An arginine on a helix stands out at this binding site, which is otherwise rich in alanines and prolines. The target is a nucleotidyltransferase family protein from an unclassified Verrucomicrobium, possibly just one domain, and the binder is a nanobody. No design here has been made or tested, so all structures and outcomes are computed.

Target: MPSPAMPTTAILLLAAGSSSRLGRPKQLLPYGQGTLLRHAAQTAIAAALGPVIVVLGSSAPECRETLLDLPVKLVTNPRWQEGMGTSLACGMQSVSEADHKAVIIMLCDQPAVTAAMLRALVQHQHQQSHLHGAGCSMVVSRHDENGTLGPPVLFAAQHFPQLRLLQGHEGARALFRQQPPAELGYLPCPEAAFDIDTEQDVAALAHR

Starting nanobody: EVQLVESGGGLVQAGGSLRLSCVASGIISSLNAMAWYRQPPGNERDWVATIFGTNIDYADSVKGRFTVSRDNAKNTLYLQMNSLEPEDTATYYCWDIKREIWGQGTLVTVSS

Structure prediction before any mutation:
């Protein structure tokens, strides 16, 4: 009997931004056998947690070309210039409380994040829920020993309505900053601290 | 409509081998992105392996003992399980990632 208790966790890969500090599309930077964006999509697929939804915006036609053969859903946010909140909201239109128990928000500019780390977010959320009954409805990555928090972030389905309403420059941080610290799950993920914003970061990418 | 049917499970002694099959039926063009999961008795499901294009990833607990392969002509995904241990006892499921389709599962019991 296929189990309704085996609902999936969707992965929302944000790739709509213009990379203003770098001056060229970071999504299209060479990495491995393809691009930074393609690598992030392949990581999400390899996690095998659920559907992978990629939100495009700036340079969408070029980005789409790098993903055509991958088992992902591509959505284009026409309002990407208004800020990340609109891209999150756009992608969340493909995520349903009926089909998905959680969503992971993932960025394309964190190439050291692995499929195992994405799976660990789900495992951590399940483990905390069993220990506390009420559980944690959000699991955030801790990027360093100074307590920097950010993506990848898991949100349980109860938060989907709020994610759909994000606007402007609001990001996933807007939701998890509002939670009492005792209600957040934290997963060490120092690999997520390496992100690509400048030409110096691009140079560092070549040594990885 | 696509359905996945696993087979090849059964009772095997520790150290033995089994080959599981997952046959896709219906209108399907390829098994491009698939995964194997297992659910030990009384436990939550665990990820076993993912195959996607030419890339194959394995859980640490099965790496070196299990091998995934695919025959697109037969619309069949395989899991070759060698050096089986009692902790490999579980119902094994195949999962079509893009279509979000689970198979019905096939039970593997490894006796000591």
């Amino acid at each position: 009997m296929p189990s309704p208790a085996m609902p999936t966790t969707a992965i929302l890969l944000l790739a709509a931004g213009s990379s203003s500090r770098l001056g060229r599309p970071k999504q299209l930077l060479p990495y491995g056998q393809g691009t930074l964006l393609r690598h992030a999509a392949q990581t999400a697929i390899a996690a095998a947690l659920g559907p992978v939804i990629v939100v495009l915006g700036s340079s969408a036609p070029e980005c789409r070309e790098t993903l055509l053969d991958l088992p992902v859903k591509l959505v284009t946010n026409p309002r990407w210039q208004e800020g990340m909140g609109t891209s999150l909201a756009c992608g969340m239109q493909s995520v349903s409380e009926a089909d998905h128990k959680a969503v992971i928000i993932m960025l394309c500019d964190q190439p050291a994040v692995t499929a195992a780390m994405l799976r660990a977010l789900v495992q951590h959320q399940h483990q905390q829920s069993h220990l506390h009954g009420a559980g944690c409805s959000m699991v955030v990555s801790r990027h360093d020993e100074n307590g920097t928090l950010g993506p990848p972030v898991l949100f349980a389905a109860q938060h989907f309505p709020q994610l759909r309403l994000l606007q402007g420059h609001e990001g996933a941080r807007a939701l998890f900053r509002q939670q009492p610290p005792a209600e957040l799950g934290y997963l060490p993920c120092p690999e997520a601290a390496f992100d690509i914003d400048t030409e110096q970061d691009v140079a560092a990418l070549a040594h990885r | 409509e696509v359905q996945l049917v696993e087979s090849g499970g059964g009772l095997v002694q520790a150290g033995g081998s089994l080959r599981l099959s997952c046959v896709a039926s219906g209108i399907i063009s390829s098994l491009n992105a698939m995964a194997w999961y297992r659910q030990p008795p009384g436990n939550e499901r665990d990820w076993v392996a993912t195959i996607f294009g030419t890339n194959i990833d394995y859980a640490d607990s099965v790496k070196g003992r299990f091998t995934v392969s695919r025959d697109n002509a037969k619309n069949t995904l395989y899991l070759q399980m060698n050096s089986l241990e009692p902790e490999d006892t579980a119902t094994y499921y195949c999962w079509d990632i893009k279509r979000e389709i689970w198979g019905q599962g096939t039970l593997v019991t490894v006796s000591s």

Numbering runs sequentially along each chain, without an antibody scheme. Every swap is in the nanobody, and each variant is compared with the parent sequence, the best design so far.

## Variant 1

Problem: Is E100Q likely to reinforce the interaction?

Solution: Yes, it is likely reinforced. In CDR3, Glu100 hydrogen-bonds to target Thr8 and rests against target Pro51. Gln100 keeps only the proline contact, so a neutral side chain may suit this uncharged patch better. The swap joins the parent sequence.

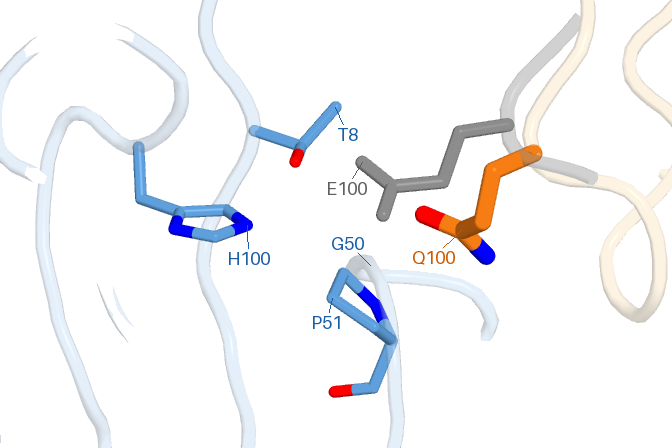
E100Q near target Thr8, Gly50 and Pro51, with the old side chain gray, the new one orange and target residues blue. Dashes in these pictures mark polar contacts in a single prediction; a bond that most other predictions lack is treated as absent in the text.

## Variant 2

Problem: What happens to binding with I97M+K98R+I101V?

Solution: Predicted binding gets much weaker. In the parent's CDR3, Ile97 lies against target Ile45 and Ala48, Lys98 meets target Pro71, and Ile101 has no steady partner. The variant has no reliable pose, and no single swap can be blamed.

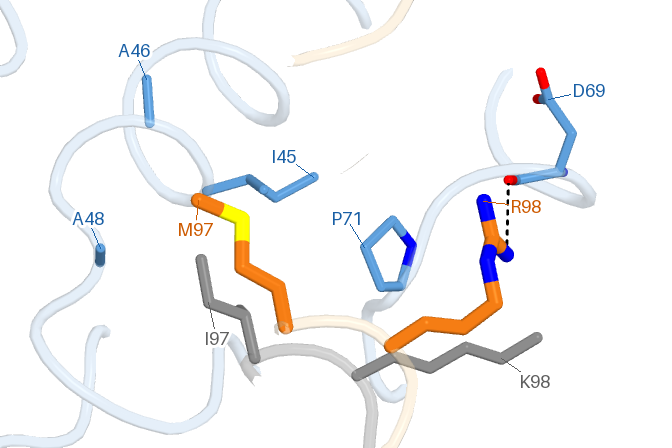
I97M+K98R near target Ile45, Ala48 and Pro71.

## Variant 3

Problem: Would T50S+F52L+Q100G be a gain or a loss?

Solution: A large predicted loss. In CDR2, Thr50 covers target Ala46 and Ala48, while Phe52 covers target Gln42 and Ile45. Shrinking both and removing the Gln100 side chain may leave too little packing surface, and no dependable pose emerges.

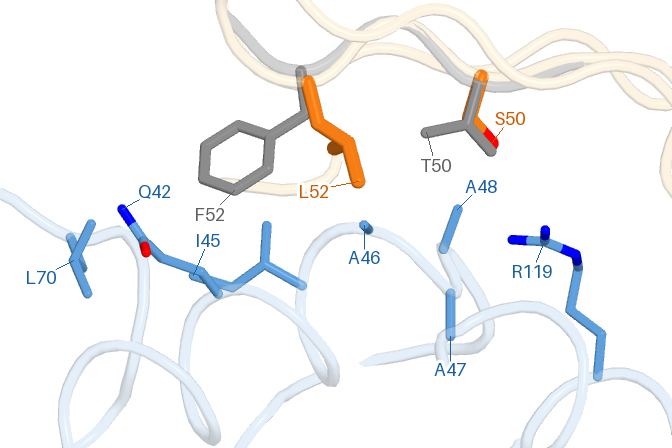
T50S+F52L laid onto the parent's pose, near target Gln42, Ile45 and Ala46.

## Variant 4

Problem: Is T50P+I97V+I101F binding stronger or weaker?

Solution: Much weaker, as modelled. Thr50 and Ile97 both touch target Ala48 in the parent. Proline could distort the strand at 50 and valine has less reach, but the variant's placement is too uncertain to tell.

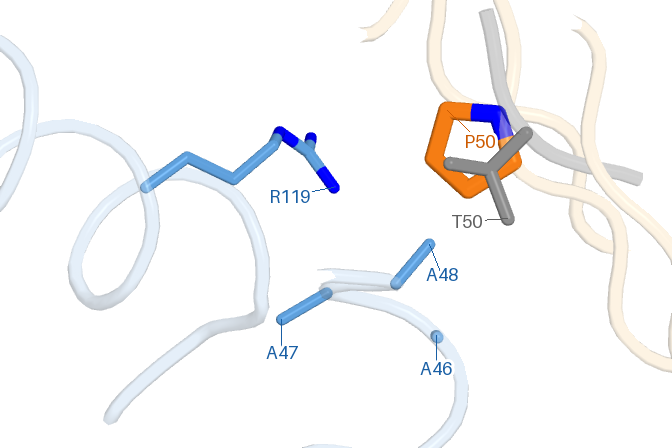
T50P near target Ala46, Ala47 and Ala48.

## Variant 5

Problem: Is T50A+D57W likely to strengthen the interaction?

Solution: No, it is likely badly undermined. Asp57 in CDR2 forms a salt bridge with target Arg119, which tryptophan cannot do, and alanine trims the packing surface at 50. Either could explain the lack of a settled pose.

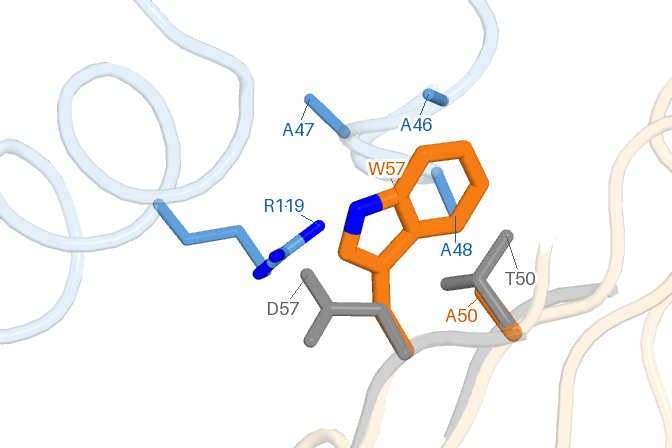
T50A+D57W laid onto the parent's pose, near target Ala46, Ala48 and Arg119.

## Variant 6

Problem: How does binding respond to T50D+F52L?

Solution: It is predicted to fall sharply, with no trustworthy pose. Aspartate brings a charge to where Thr50 meets the target's alanines, probably a poor match, and leucine removes the ring that lies on target Gln42 and Ile45.

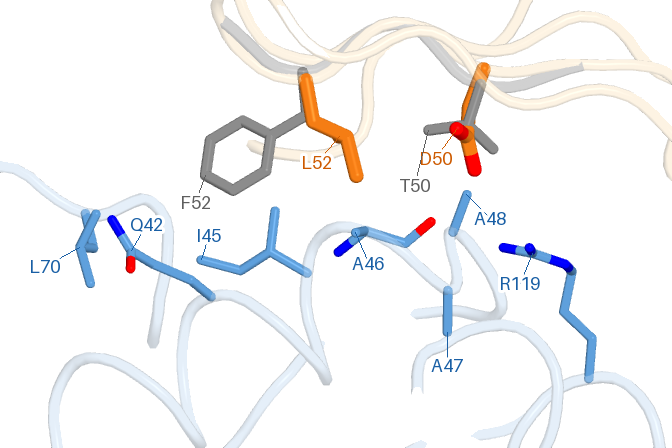
T50D+F52L laid onto the parent's pose, near target Gln42, Ile45 and Ala48.

## Variant 7

Problem: Is S29T+I97Q+K98R a gain or a loss?

Solution: A large predicted gain. Gln97 trades isoleucine's nonpolar contacts for a hydrogen bond to the backbone of target Gly50. Arg98 stays on target Pro71, and position 29 in CDR1 has no steady contact before or after. Binder Ala33 gains target Ile45, while binder Thr50 loses target Ala46. The new bond is a plausible cause, though not isolated. All three swaps are carried forward.

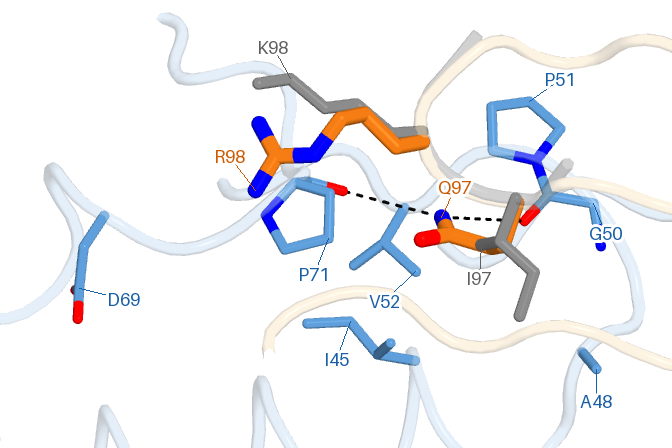
I97Q+K98R near target Gly50, Asp69 and Pro71.

## Variant 8

Problem: Stronger or weaker with L31I+Q97V+Q100M?

Solution: Far weaker by prediction, with no clear pose. Valine's side chain cannot replace Gln97's bond to target Gly50. The other swaps alter Leu31, which touches target Asp69, and Gln100, which lies on target Gly50 and Pro51.

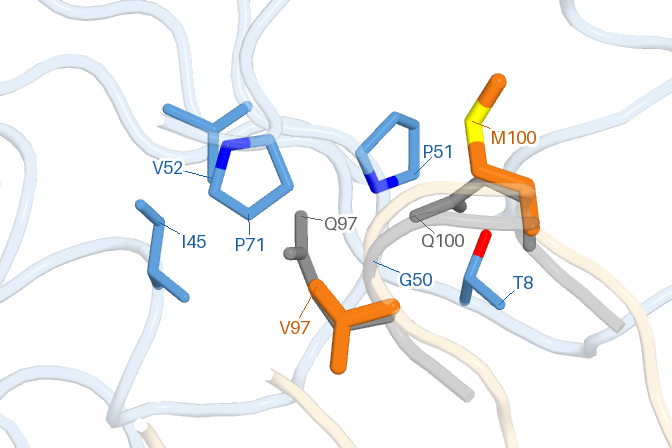
Q97V+Q100M near target Gly50 and Pro51.

## Variant 9

Problem: Is L31P+Q100N likely to reinforce binding?

Solution: No, it is likely much undermined. Pro31 keeps leucine's contact with target Asp69, but the shorter Asn100 leaves target Gly50 and Pro51 and only grazes Thr8. Binder Trp95 loses target Thr8, and binder Gln97 gives up its Gly50 bond for contact with target Pro71. Either swap may have unsettled CDR3.

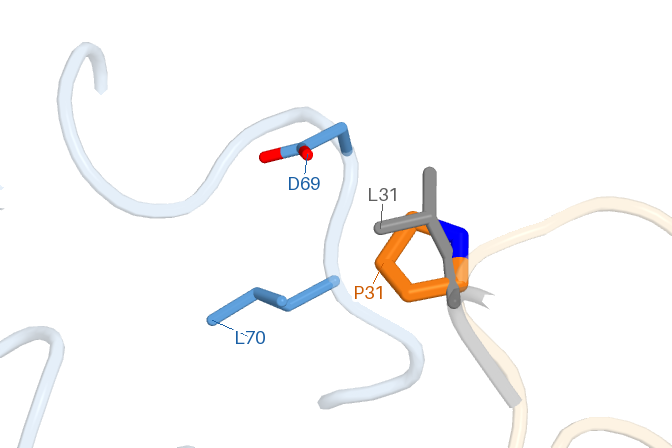
L31P near target Asp69 and Leu70.

## Variant 10

Problem: What happens if we go with L31G+F52Y?

Solution: Predicted binding improves. Gly31 gives up leucine's contact with target Asp69 and just brushes Pro71. Tyr52 covers target Gln42, Ile45 and Ala46, as phenylalanine does. These contacts do not explain the improvement. Both swaps enter the parent sequence.

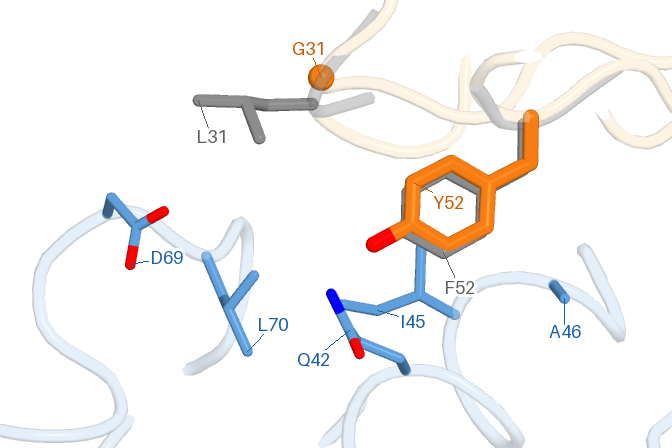
L31G+F52Y near target Gln42, Ile45, Ala46 and Asp69.

## Variant 11

Problem: Would Q100Y be a gain or a loss?

Solution: A large computed loss. Tyr100 keeps target Pro51 and hydrogen-bonds to the backbone of Val52 and Pro71, but leaves Gly50. Binder Trp95 loses target Thr8, while binder Gln97 picks up target Ala48. The ring may displace its neighbors at a cost the new bonds cannot repay.

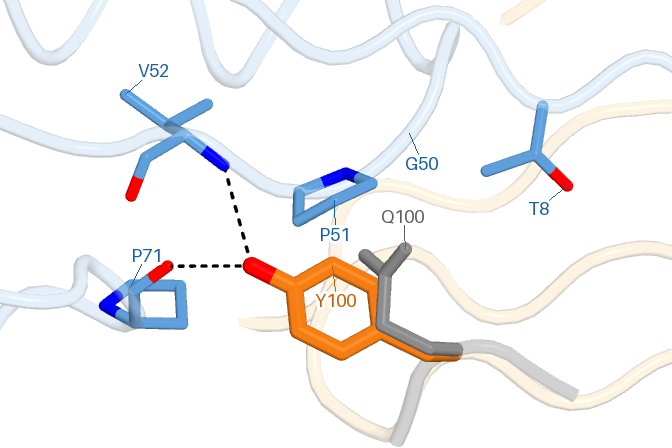
Q100Y near target Pro51, Val52 and Pro71.

## Variant 12

Problem: Which word fits R98T binding, stronger or weaker?

Solution: Weaker, as predicted. In the current parent, Arg98 lies on target Pro71 and hydrogen-bonds to the backbone of Asp69. Thr98 keeps the packing but seems too short for the bond. Binder Gln97 gains target Ala48 without making up the difference.

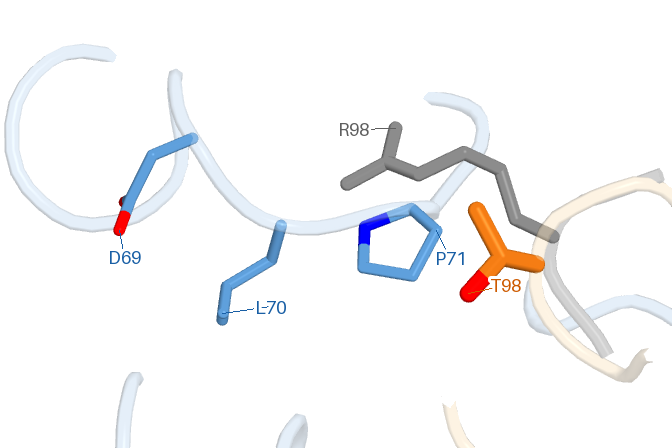
R98T near target Asp69 and Pro71.

## Variant 13

Problem: Is the interaction likely to be reinforced by Y52R+Q100W?

Solution: No, it is likely severely undermined, and the pose is unresolved. Arginine puts a charge where Tyr52 covers the target's helix, and tryptophan may crowd target Gly50 and Pro51, where Gln100 sits.

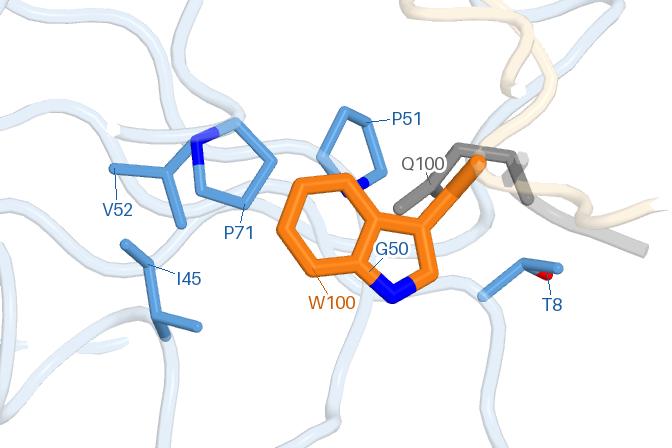
Q100W near target Gly50, Pro51 and Val52.

## Variant 14

Problem: What does A35S+Y52F+R98V do to binding?

Solution: It is expected to get much weaker, with no convincing pose. Ala35 only skims target Ala48, and Phe52 packs against the target's helix in earlier parents. Losing Arg98's bond to target Asp69 is therefore a reasonable suspect, though unproven.

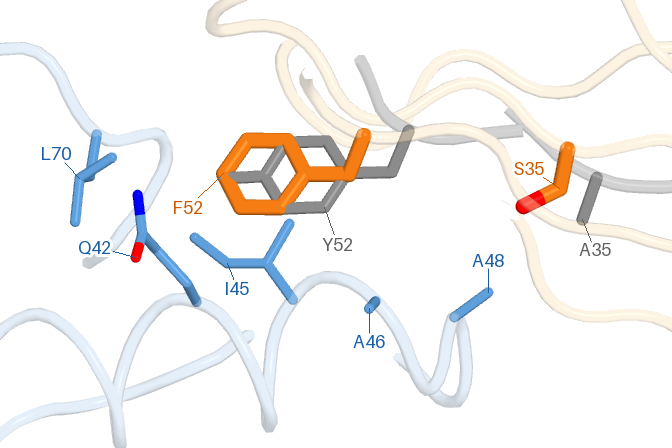
A35S+Y52F near target Ile45, Ala46 and Ala48.

## Variant 15

Problem: Gain or loss for T50V+D57W+Q97F?

Solution: A heavy predicted loss, without a reliable pose. Thr50 now touches the target only lightly. The other swaps remove the side chains that bond to target Arg119 and Gly50, and added bulk apparently cannot compensate.

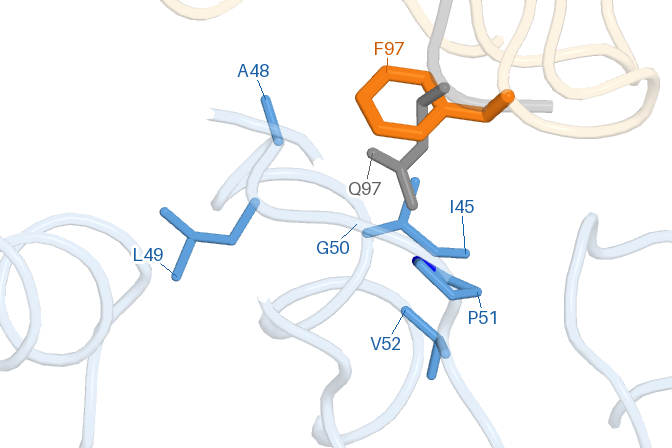
Q97F near target Ile45, Ala48 and Gly50.

## Variant 16

Problem: Does R98Y bind more strongly or more weakly?

Solution: Far more weakly, as modelled. Tyr98 still meets target Pro71 but loses the bond to Asp69's backbone, and framework Glu44 stops packing against target His126. As with threonine, proline contact alone appears insufficient.

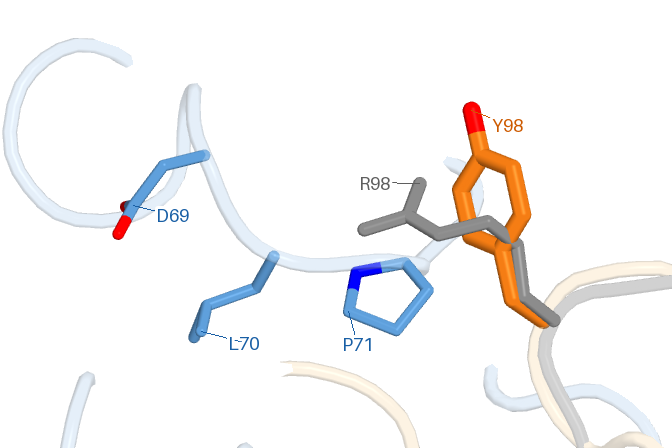
R98Y near target Asp69 and Pro71.

## Variant 17

Problem: Is G31L+D57T+Q97I likely to reinforce the interaction?

Solution: No, it is likely greatly undermined, with no dependable pose. Leu31 and Ile97 restore starting residues, the latter removing the amide that bonds to target Gly50. Thr57 lacks the charge to pair with target Arg119. Their separate effects are unknown.

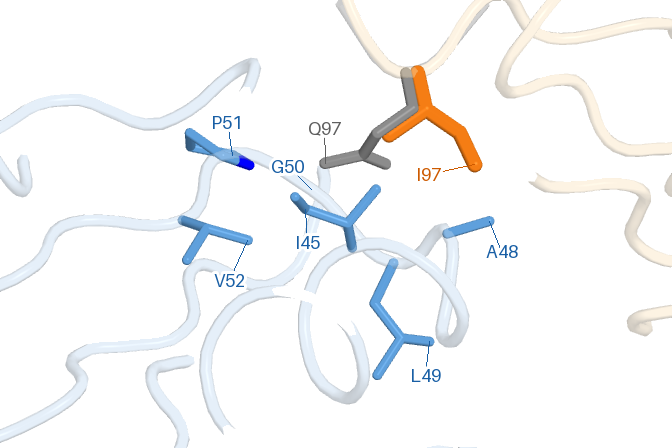
Q97I laid onto the parent's pose, near target Ile45, Ala48 and Gly50.

## The resulting design

The best design is variant 10, carrying S29T+L31G+F52Y+I97Q+K98R+E100Q. Its predicted binding is far better than the start's, and its interface is modelled with confidence.

Final nanobody: EVQLVESGGGLVQAGGSLRLSCVASGIITSGNAMAWYRQPPGNERDWVATIYGTNIDYADSVKGRFTVSRDNAKNTLYLQMNSLEPEDTATYYCWDQRRQIWGQGTLVTVSS

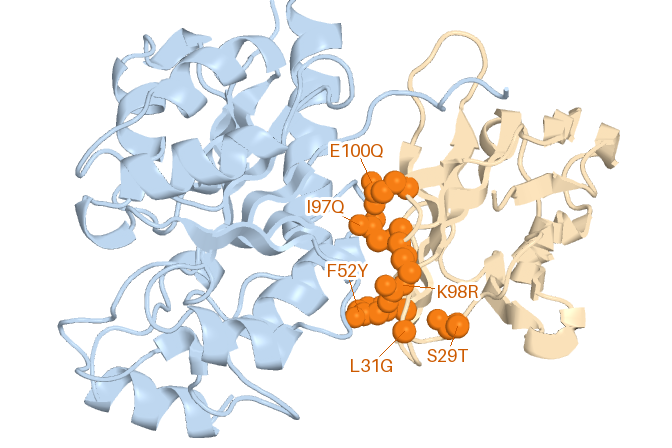
The final complex, with the target pale blue, the binder pale orange and side chains that differ from the start as orange spheres.

## What this target wants

The predictions favor a binder that hydrogen-bonds to the exposed backbone of the target's loops. In CDR3, that means Gln97 reaching target Gly50, Arg98 reaching target Asp69 while lying on Pro71, and a neutral, medium-sized Gln100 against target Gly50 and Pro51. Binder Trp95 and Tyr37 add bonds to the backbone of target Ala48.

In CDR2, they favor an aromatic ring at 52 over target Gln42, Ile45 and Ala46, an acidic Asp57 opposite target Arg119, and keeping Thr50, although these positions are only ever changed alongside others. Binder Ala33, Glu44, Arg45 and Trp47 complete the interface against target Ile45, His126, Met6 and Arg119, respectively.

Single swaps argue against threonine or tyrosine at 98, and glutamate or tyrosine at 100. Combined swaps suggest, less firmly, avoiding nonpolar side chains at 97 and any loss of the charge at 57.